# An antibody Fv against a HicA family toxin

## The starting design

The starting design is an antibody Fv directed at a type II toxin-antitoxin system HicA family toxin from Bacteroidota.

Target sequence: MFKYTKHSLKKIEALLEAQGYKVRYEKGSFQSGYCIVENRKIAVINRFFDTEGRINTLLEILGTIEVDETQFEDPKQLKFYRDLQRMGAPEDSTEEEPTEETAEP

Starting design: VH: EVQLVESGGGLVQPGGSLRLSCAASGYTFTDSAINWVRQAPGKGLEWVGWIYPGSGRTTYAADFKRRFTFSLDTSKSTAYLQMNSLRAEDTAVYYCAKEPPVSEILLGGLDVWGQGTLVTVSS VL: DIQMTQSPSSLSASVGDRVTITCSASQDIDDRLNWYQQKPGKAPKVLIYFATSLQSGVPSRFSGSGSGTDFTLTISSLQPEDFATYYCQQDYYDPMTFGQGTKVEIK

Predicted structure:
Amino acid sequence: MFKYTKHSLKKIEALLEAQGYKVRYEKGSFQSGYCIVENRKIAVINRFFDTEGRINTLLEILGTIEVDETQFEDPKQLKFYRDLQRMGAPEDSTEEEPTEETAEP
Amino acid sequence: EVQLVESGGGLVQPGGSLRLSCAASGYTFTDSAINWVRQAPGKGLEWVGWIYPGSGRTTYAADFKRRFTFSLDTSKSTAYLQMNSLRAEDTAVYYCAKEPPVSEILLGGLDVWGQGTLVTVSS
Amino acid sequence: DIQMTQSPSSLSASVGDRVTITCSASQDIDDRLNWYQQKPGKAPKVLIYFATSLQSGVPSRFSGSGSGTDFTLTISSLQPEDFATYYCQQDYYDPMTFGQGTKVEIK
């Protein structure tokens, strides 16, 4: 199942990057916690969000942009995207995250 | 005209304290982070940390975290650097420099610098 | 902490020369690399941000390239006012870190 970890955050960032978006974390107050510069394909997220906040924000962005699945060249990445679409947004969990992000460098 | 002006530098003995000021003008003070950067004589640039007046949040480089404190007076558009337990190696020109306004998301770097203020820590 | 290593530490050049300065980051910093110019007794001045974006008012003979870990500042035709020290700086991770500087001197 999907977990709110730094590993998951990196995978979601990669989905946006595969669509040609640059993900940036900047100081500032955005009304929705982010803004999108569509003509430059830049998604700007509040730098002060923690891992869960960043993940939820990126999932919202992913749901608002036009996604071209042919841009997901890695089959594992395409599967991950489709799994996210079928499960909907993850709910906030009261369980602790794993103590560290250790699976991949 | 956007300006940053440092003041408060001078001669201080080891173990002493000094407060530097960074007076900002010509822009909305709460829209841009203020960074402190120092340069020892004949040496390169060293980042001390930043304060974001929009939220009051701060970050410090590890070497300064215990001895240096940032603060603000928003009514005067002024940032402060309180330096305590000063050592000879803290002798440097201290700059304040601002980031672009947070609303200018396509801009970057430290776009405006003050002239610097010299701090000399010597017996 | 990200270490930023500039090369060379100094160079001598003549007016009109093409000058390149490199900057290597110890970790991937994407495009969060800035270049500054500093003249003696003066504050630094930003030239390039986001690796390649030219600051307003900076002459077009200055350009930046690179992403990831390896970055280059190029001065296409060196002018008398370009004799200075140049610093790279990353702002991807806190603490922000500077390269050690590259002094460009008259040959």
């Amino acid at each position: 199942m999907f977990k709110y970890t730094k590993h998951s955050l990196k995978k979601i960032e990669a989905l946006l990057e595969a669509q040609g978006y640059k993900v940036r974390y900047e100081k500032g107050s955005f009304q929705s916690g982010y803004c999108i510069v569509e003509n430059r394909k830049i998604a700007v997220i509040n730098r002060f969000f923690d891992t869960e906040g960043r993940i939820n924000t990126l999932l919202e962005i992913l749901g608002t942009i036009e996604v071209d699945e042919t841009q997901f060249e890695d089959p594992k990445q395409l599967k991950f995207y489709r799994d996210l679409q079928r499960m909907g947004a993850p709910e906030d969990s009261t369980e602790e995250e794993p103590t560290e992000e250790t699976a991949e460098p | 005209e956007v300006q940053l002006v440092e003041s408060g530098g001078g001669l201080v003995q080891p173990g002493g304290s000094l407060r530097l000021s960074c007076a900002a003008s010509g822009y909305t003070f709460t829209d841009s982070a203020i960074n402190w950067v120092r340069q020892a004589p004949g040496k390169g640039l060293e980042w001390v940390g930043w304060i974001y007046p929009g939220s009051g949040r701060t970050t410090y480089a590890a070497d300064f975290k215990r001895r240096f404190t940032f603060s603000l007076d928003t009514s005067k558009s002024t940032a402060y650097l309180q330096m305590n337990s000063l050592r000879a190696e803290d002798t440097a020109v201290y700059y304040c420099a601002k980031e672009p306004p947070v609303s200018e998301i396509l801009l970057g770097g430290l776009d405006v610098w003050g002239q610097g203020t010299l701090v000399t820590v010597s017996s | 902490d990200i270490q930023m290593t500039q090369s060379p530490s100094s160079l001598s050049a003549s007016v009109g020369d093409r000058v390149t300065i490199t900057c290597s980051a110890s970790q991937d910093i994407d495009d969060r690399l800035n270049w500054y110019q500093q003249k003696p007794g003066k504050a630094p001045k930003v030239l390039i941000y986001f690796a390649t974006s030219l600051q307003s008012g900076v002459p077009s003979r200055f350009s930046g390239s690179g992403s990831g870990t390896d970055f280059t500042l190029t001065i296409s035709s060196l002018q008398p006012e370009d004799f200075a020290t140049y610093y790279c700086q990353q702002d991807y991770y806190d603490p922000m870190t500077f390269g050690q500087g590259t002094k460009v001197e008259i040959k």

Every structure and binding outcome here is a computational prediction, not a measurement. Numbering is sequential along each chain, and binder residues are marked VH or VL.

VH Ala33, Trp50, Glu99 and Val102 gather around target Lys27. VH Trp50 and Arg57 meet target Phe48, while VH Ile105 rests on two valines. VL supplies salt bridges to target Lys22, Arg24, Glu26 and Arg47. Each round makes one mutation in the parent sequence, meaning the best design so far.

## CDR-H3

Q: VH Gly108 makes no consistent contact with the target. How does Gly108Lys fare?

A: It scores below the parent sequence and is dropped. The variant has no reliable predicted pose, so contacts cannot explain the result. The loop may need glycine's flexibility or small size.

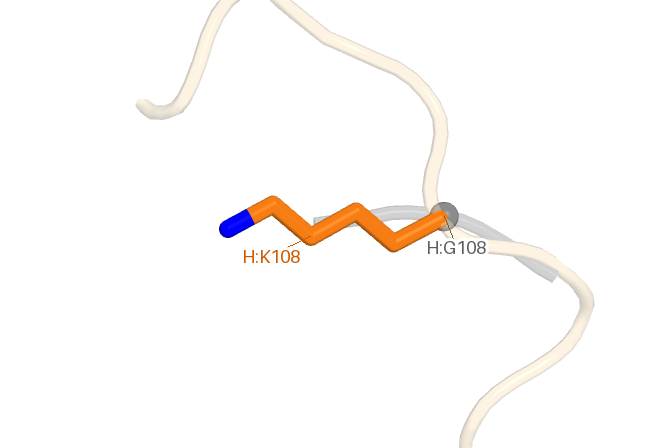
VH Gly108Lys is laid onto the parent's pose, with the old side chain gray and the new one orange; target residues, blue in close-ups, are too distant to draw here. Only one of the repeated predictions is pictured each time, with dashes for its possible hydrogen bonds; the text goes by what most predictions agree on, which may be fewer bonds.

Q: VH Ile105 lies against Val37 and Val44 in the target's strands. What does Ile105Leu do?

A: It outperforms the parent sequence in silico and is carried forward. Leucine keeps both valines and adds target Phe30, while VH Leu106 now meets target Arg40. Moving the branch point outward probably fits this hydrophobic patch better.

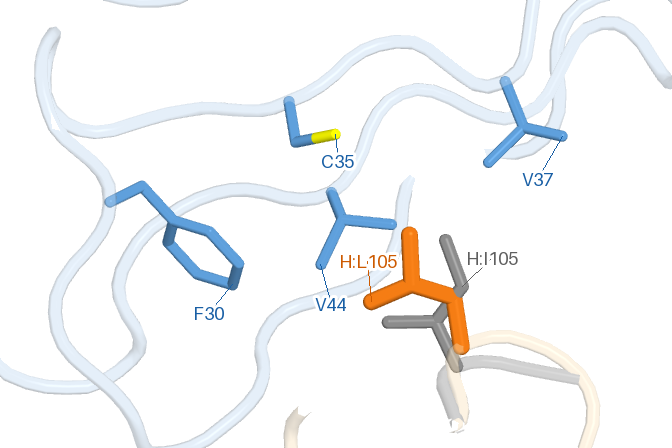
VH Ile105Leu is shown with target Phe30, Cys35, Val37 and Val44.

## The aromatic residues of CDR-H2 and CDR-L2

Q: VH Trp50 touches target Lys27 and Phe48, both in loops. What follows from Trp50Val?

A: The variant is expected to be a much weaker binder and is discarded. It cannot be placed on the target with confidence. Valine is probably too small to span both residues as the indole ring does.

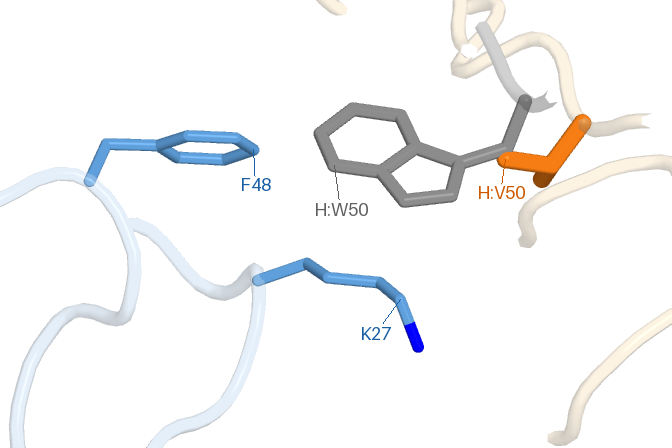
VH Trp50Val is shown with target Lys27 and Phe48.

Q: VL Phe50, in CDR-L2, rests against target Arg24. How does Phe50Ser compare?

A: It scores far below the parent sequence, which stays unchanged. No dependable pose emerges. An aromatic ring can stack against arginine's flat, charged end, and a small polar serine likely forfeits that interaction.

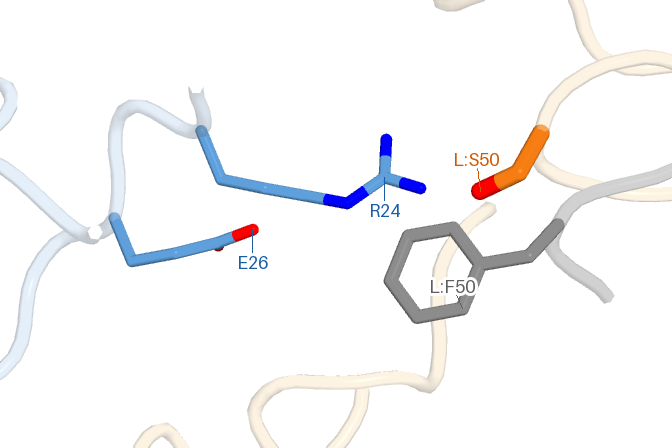
VL Phe50Ser is shown with target Arg24 and Glu26.

Q: What if the same VL ring beside target Arg24 is replaced through Phe50Leu?

A: This variant underperforms by a wide margin in silico and is set aside. Its placement is also uncertain. Since leucine is hydrophobic, the result suggests that a greasy side chain alone is insufficient.

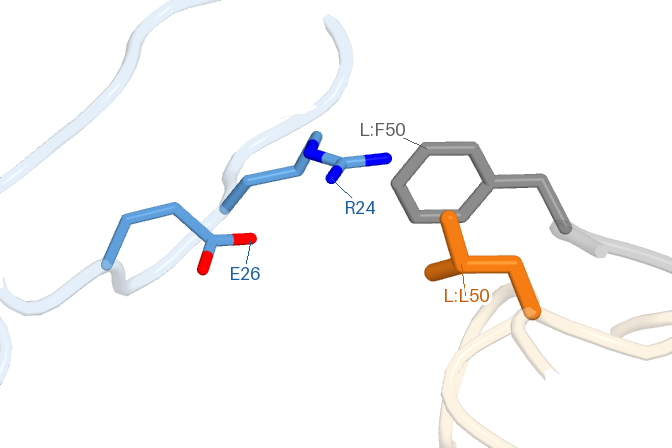
VL Phe50Leu is shown with target Arg24 and Glu26.

Q: VL Phe50Ile offers target Arg24 a differently branched side chain in place of the ring. What is the outcome?

A: Much weaker binding is predicted, so phenylalanine stays. Again the pose is unresolved. Serine, leucine and isoleucine together point to a need for the ring's breadth or aromatic character, though no other aromatic residue is tested.

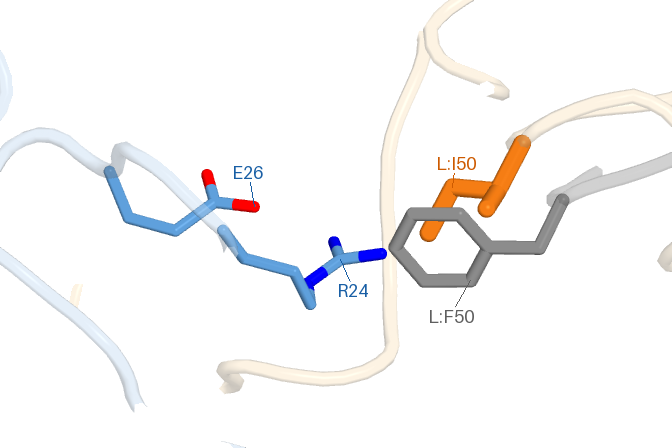
VL Phe50Ile is shown with target Arg24 and Glu26.

## CDR-H2 beside target Phe48

Q: VH Ser55 only grazes target Phe48. What comes of Ser55Asn?

A: It scores far above the parent sequence and takes its place. Asparagine settles against target Phe48, and VH Val102 gains contact with target Phe30. The slightly longer side chain probably fills a gap beside the ring while remaining polar enough to face water.

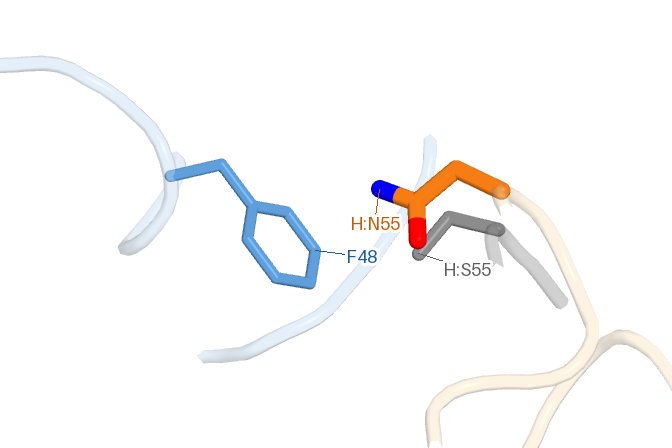
VH Ser55Asn is shown with target Phe48.

## CDR-L3 and CDR-L1

Q: VL Asp91, in CDR-L3, has a backbone hydrogen bond to target Arg47. How does Asp91Gln fare?

A: It greatly underperforms the parent sequence in silico and is not kept. Glutamine makes no lasting target contact, and VL Tyr92 loses its own backbone bond to target Arg47. A like-charge approach between VL Arg32 and that arginine also disappears, without rescuing the design. Aspartate's charge or shorter length may help hold this cluster together.

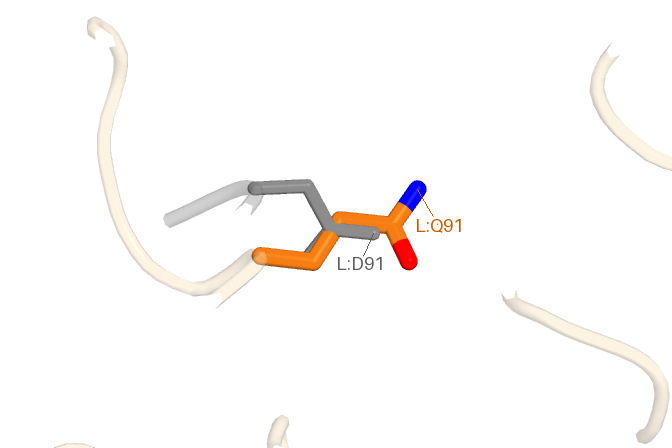
VL Asp91Gln is shown with no target residue near enough to draw.

Q: VL Tyr92 hydrogen-bonds to target Lys10, makes a backbone bond to target Arg47 and touches target Pro105. What does Tyr92Val do?

A: The variant is expected to be a weaker binder, and tyrosine is retained. Valine merely brushes target Arg47. It lacks tyrosine's reach and hydroxyl, which likely explains the lost link to Lys10 on the target's helix.

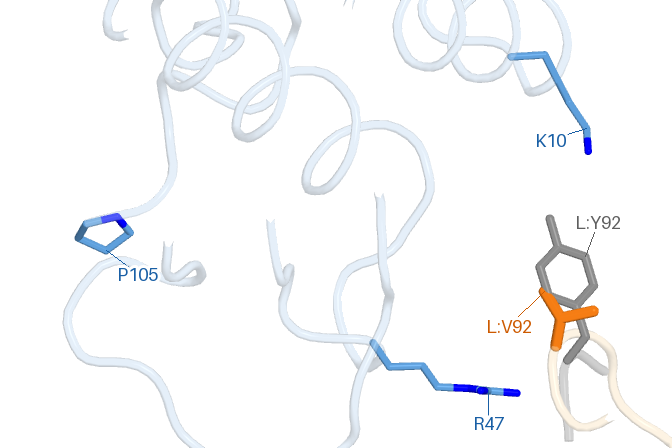
VL Tyr92Val is shown with target Lys10, Arg47 and Pro105.

Q: VL Asp30, in CDR-L1, forms a salt bridge with target Lys22. What is the effect of Asp30Trp?

A: The design scores far below the parent sequence and is dropped. Tryptophan spreads over target Glu13, Glu17, Lys22 and Val23, but the salt bridge is gone and VH Val102 loses target Phe30. On such a charged surface, wider coverage appears to be a poor trade for a matched charge.

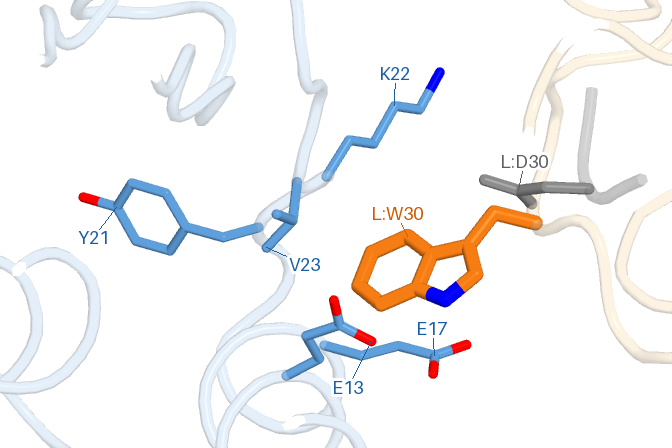
VL Asp30Trp is shown with target Glu13, Glu17, Tyr21, Lys22 and Val23.

## CDR-H2 and the target's loops

Q: VH Asn55 now sits against target Phe48. How does Asn55Trp compare?

A: It underperforms heavily in silico, so asparagine remains. The prediction yields no trustworthy pose. With asparagine ahead of both serine and tryptophan, the site seems to suit an intermediate size.

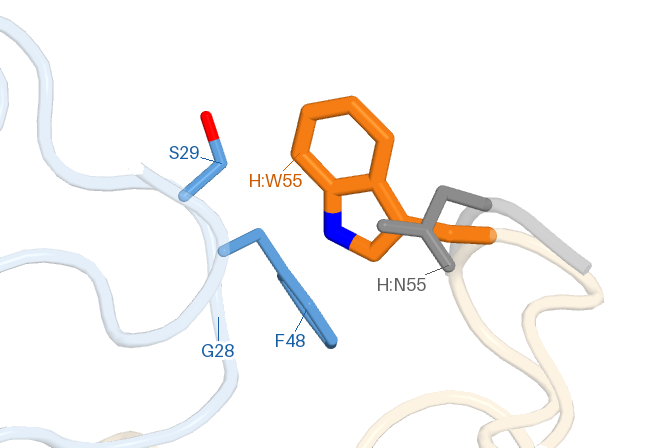
VH Asn55Trp is shown with target Gly28, Ser29 and Phe48.

Q: VH Arg57 also leans on target Phe48. What happens with Arg57Trp?

A: A much weaker binder is predicted, and the parent sequence stands. Tryptophan still meets target Phe48, and VH Tyr52 gains target Gly28. However, VH Val102 loses target Phe30, and VL Asp91 and Tyr92 lose their backbone bonds to target Arg47. The rigid ring may shift the whole Fv enough to disturb distant contacts.

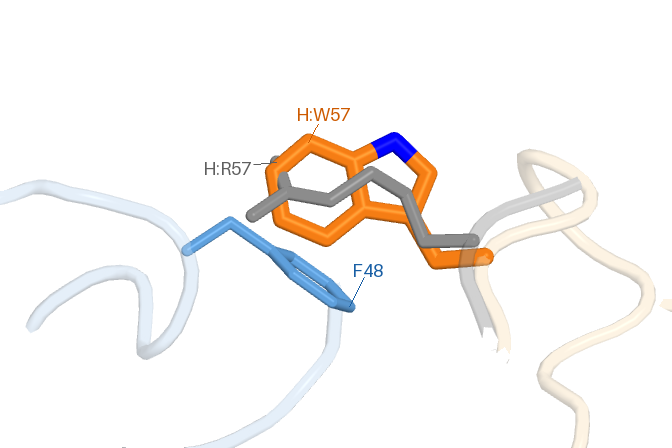
VH Arg57Trp is shown with target Phe48.

## The VL loops

Q: VL Asp31, in CDR-L1, forms salt bridges with target Lys22 and Arg24. What does Asp31Phe bring?

A: It scores far below the parent sequence and is discarded. No convincing pose is found. Leaving these two basic residues without their shared acidic partner is the likely cost.

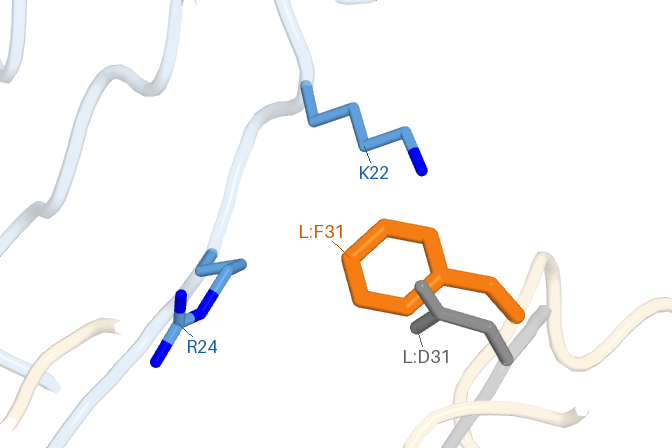
VL Asp31Phe is shown with target Lys22 and Arg24.

Q: VL Pro95, in CDR-L3, has no persistent contact with the target. How does Pro95Val fare?

A: It outperforms the parent sequence in silico and is adopted. Valine makes no regular contact either, so contacts do not explain the gain. Releasing proline's backbone constraint might help the loop settle beside target Arg47, but that is conjecture.

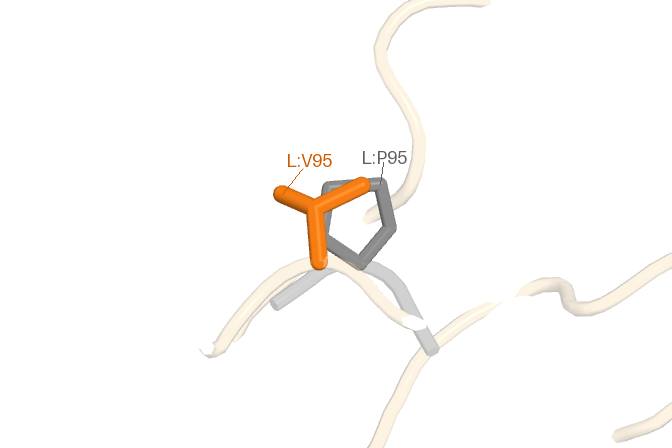
VL Pro95Val is shown with no target residue near enough to draw.

Q: VL Arg32, in CDR-L1, hydrogen-bonds to the backbone of target Tyr25 and pairs with target Glu26, while lying near the like charge of target Arg47. What results from Arg32Tyr?

A: The variant is expected to be a far weaker binder, so arginine stays. Tyrosine keeps the backbone bond and removes the like-charge approach, but gives up the salt bridge. Target Arg47 gains a salt bridge with VL Asp91 and a backbone bond with VL Tyr93, and VH Glu104 gains a backbone bond to target Arg40.

Meanwhile, VH Glu99, Val102 and Leu105 lose their close fit with target Lys27, Gly28 and Phe30, respectively. The missing bridge to target Glu26 and the looser VH contacts probably outweigh the gains.

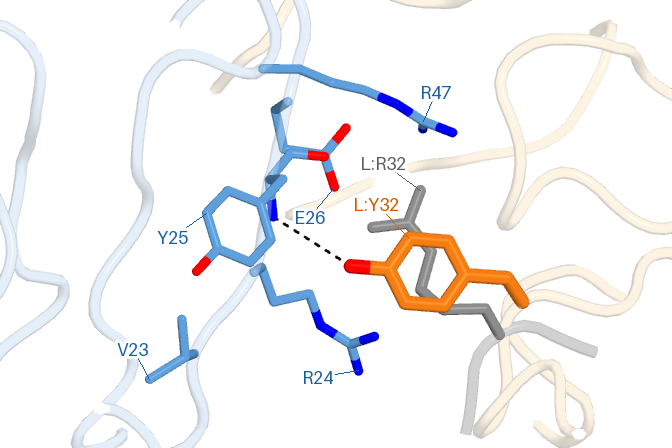
VL Arg32Tyr is shown with target Val23, Arg24, Tyr25, Glu26 and Arg47.

## The whole interface

The best design combines VH Ile105Leu, VH Ser55Asn and VL Pro95Val. It scores far above the starting design, and its interface is predicted with confidence.

Final design: VH: EVQLVESGGGLVQPGGSLRLSCAASGYTFTDSAINWVRQAPGKGLEWVGWIYPGNGRTTYAADFKRRFTFSLDTSKSTAYLQMNSLRAEDTAVYYCAKEPPVSELLLGGLDVWGQGTLVTVSS VL: DIQMTQSPSSLSASVGDRVTITCSASQDIDDRLNWYQQKPGKAPKVLIYFATSLQSGVPSRFSGSGSGTDFTLTISSLQPEDFATYYCQQDYYDVMTFGQGTKVEIK

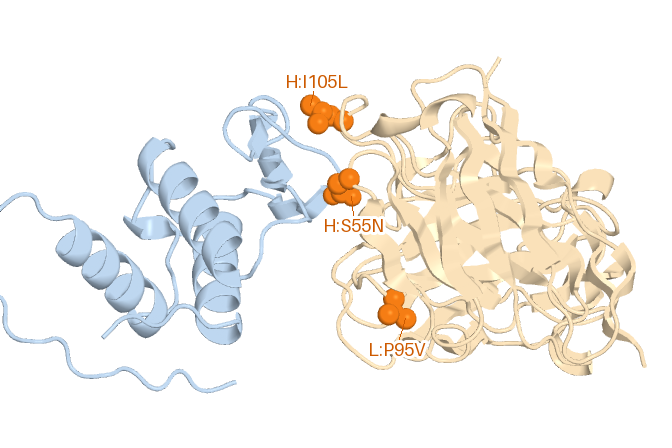
The final complex is shown with the target pale blue, the binder pale orange and the side chains that differ from the start as orange spheres.

On VH, the predictions favor closely fitted side chains. Leucine at 105 suits the patch formed by target Phe30, Val37 and Val44. Target Phe48 is best served by a broad tryptophan at VH 50, a medium-sized asparagine at VH 55 and a flexible arginine at VH 57. VH Glu99 pairs with target Lys27, although no round tests it.

On VL, they favor complementary charges: aspartates at 30 and 31 for target Lys22 and Arg24, and arginine at 32 for target Glu26. VL Asp91 and the untested Asp94 engage target Arg47. Aromatic rings are preferred at VL 50, against target Arg24, and at VL 92, where tyrosine reaches target Lys10. Valine is favored over proline at VL 95.

The predictions argue against swapping these rings for smaller side chains, neutralizing VL Asp91, placing lysine at VH 108, putting tryptophan at VH 55 or 57, and trading the CDR-L1 salt bridges for aromatic bulk.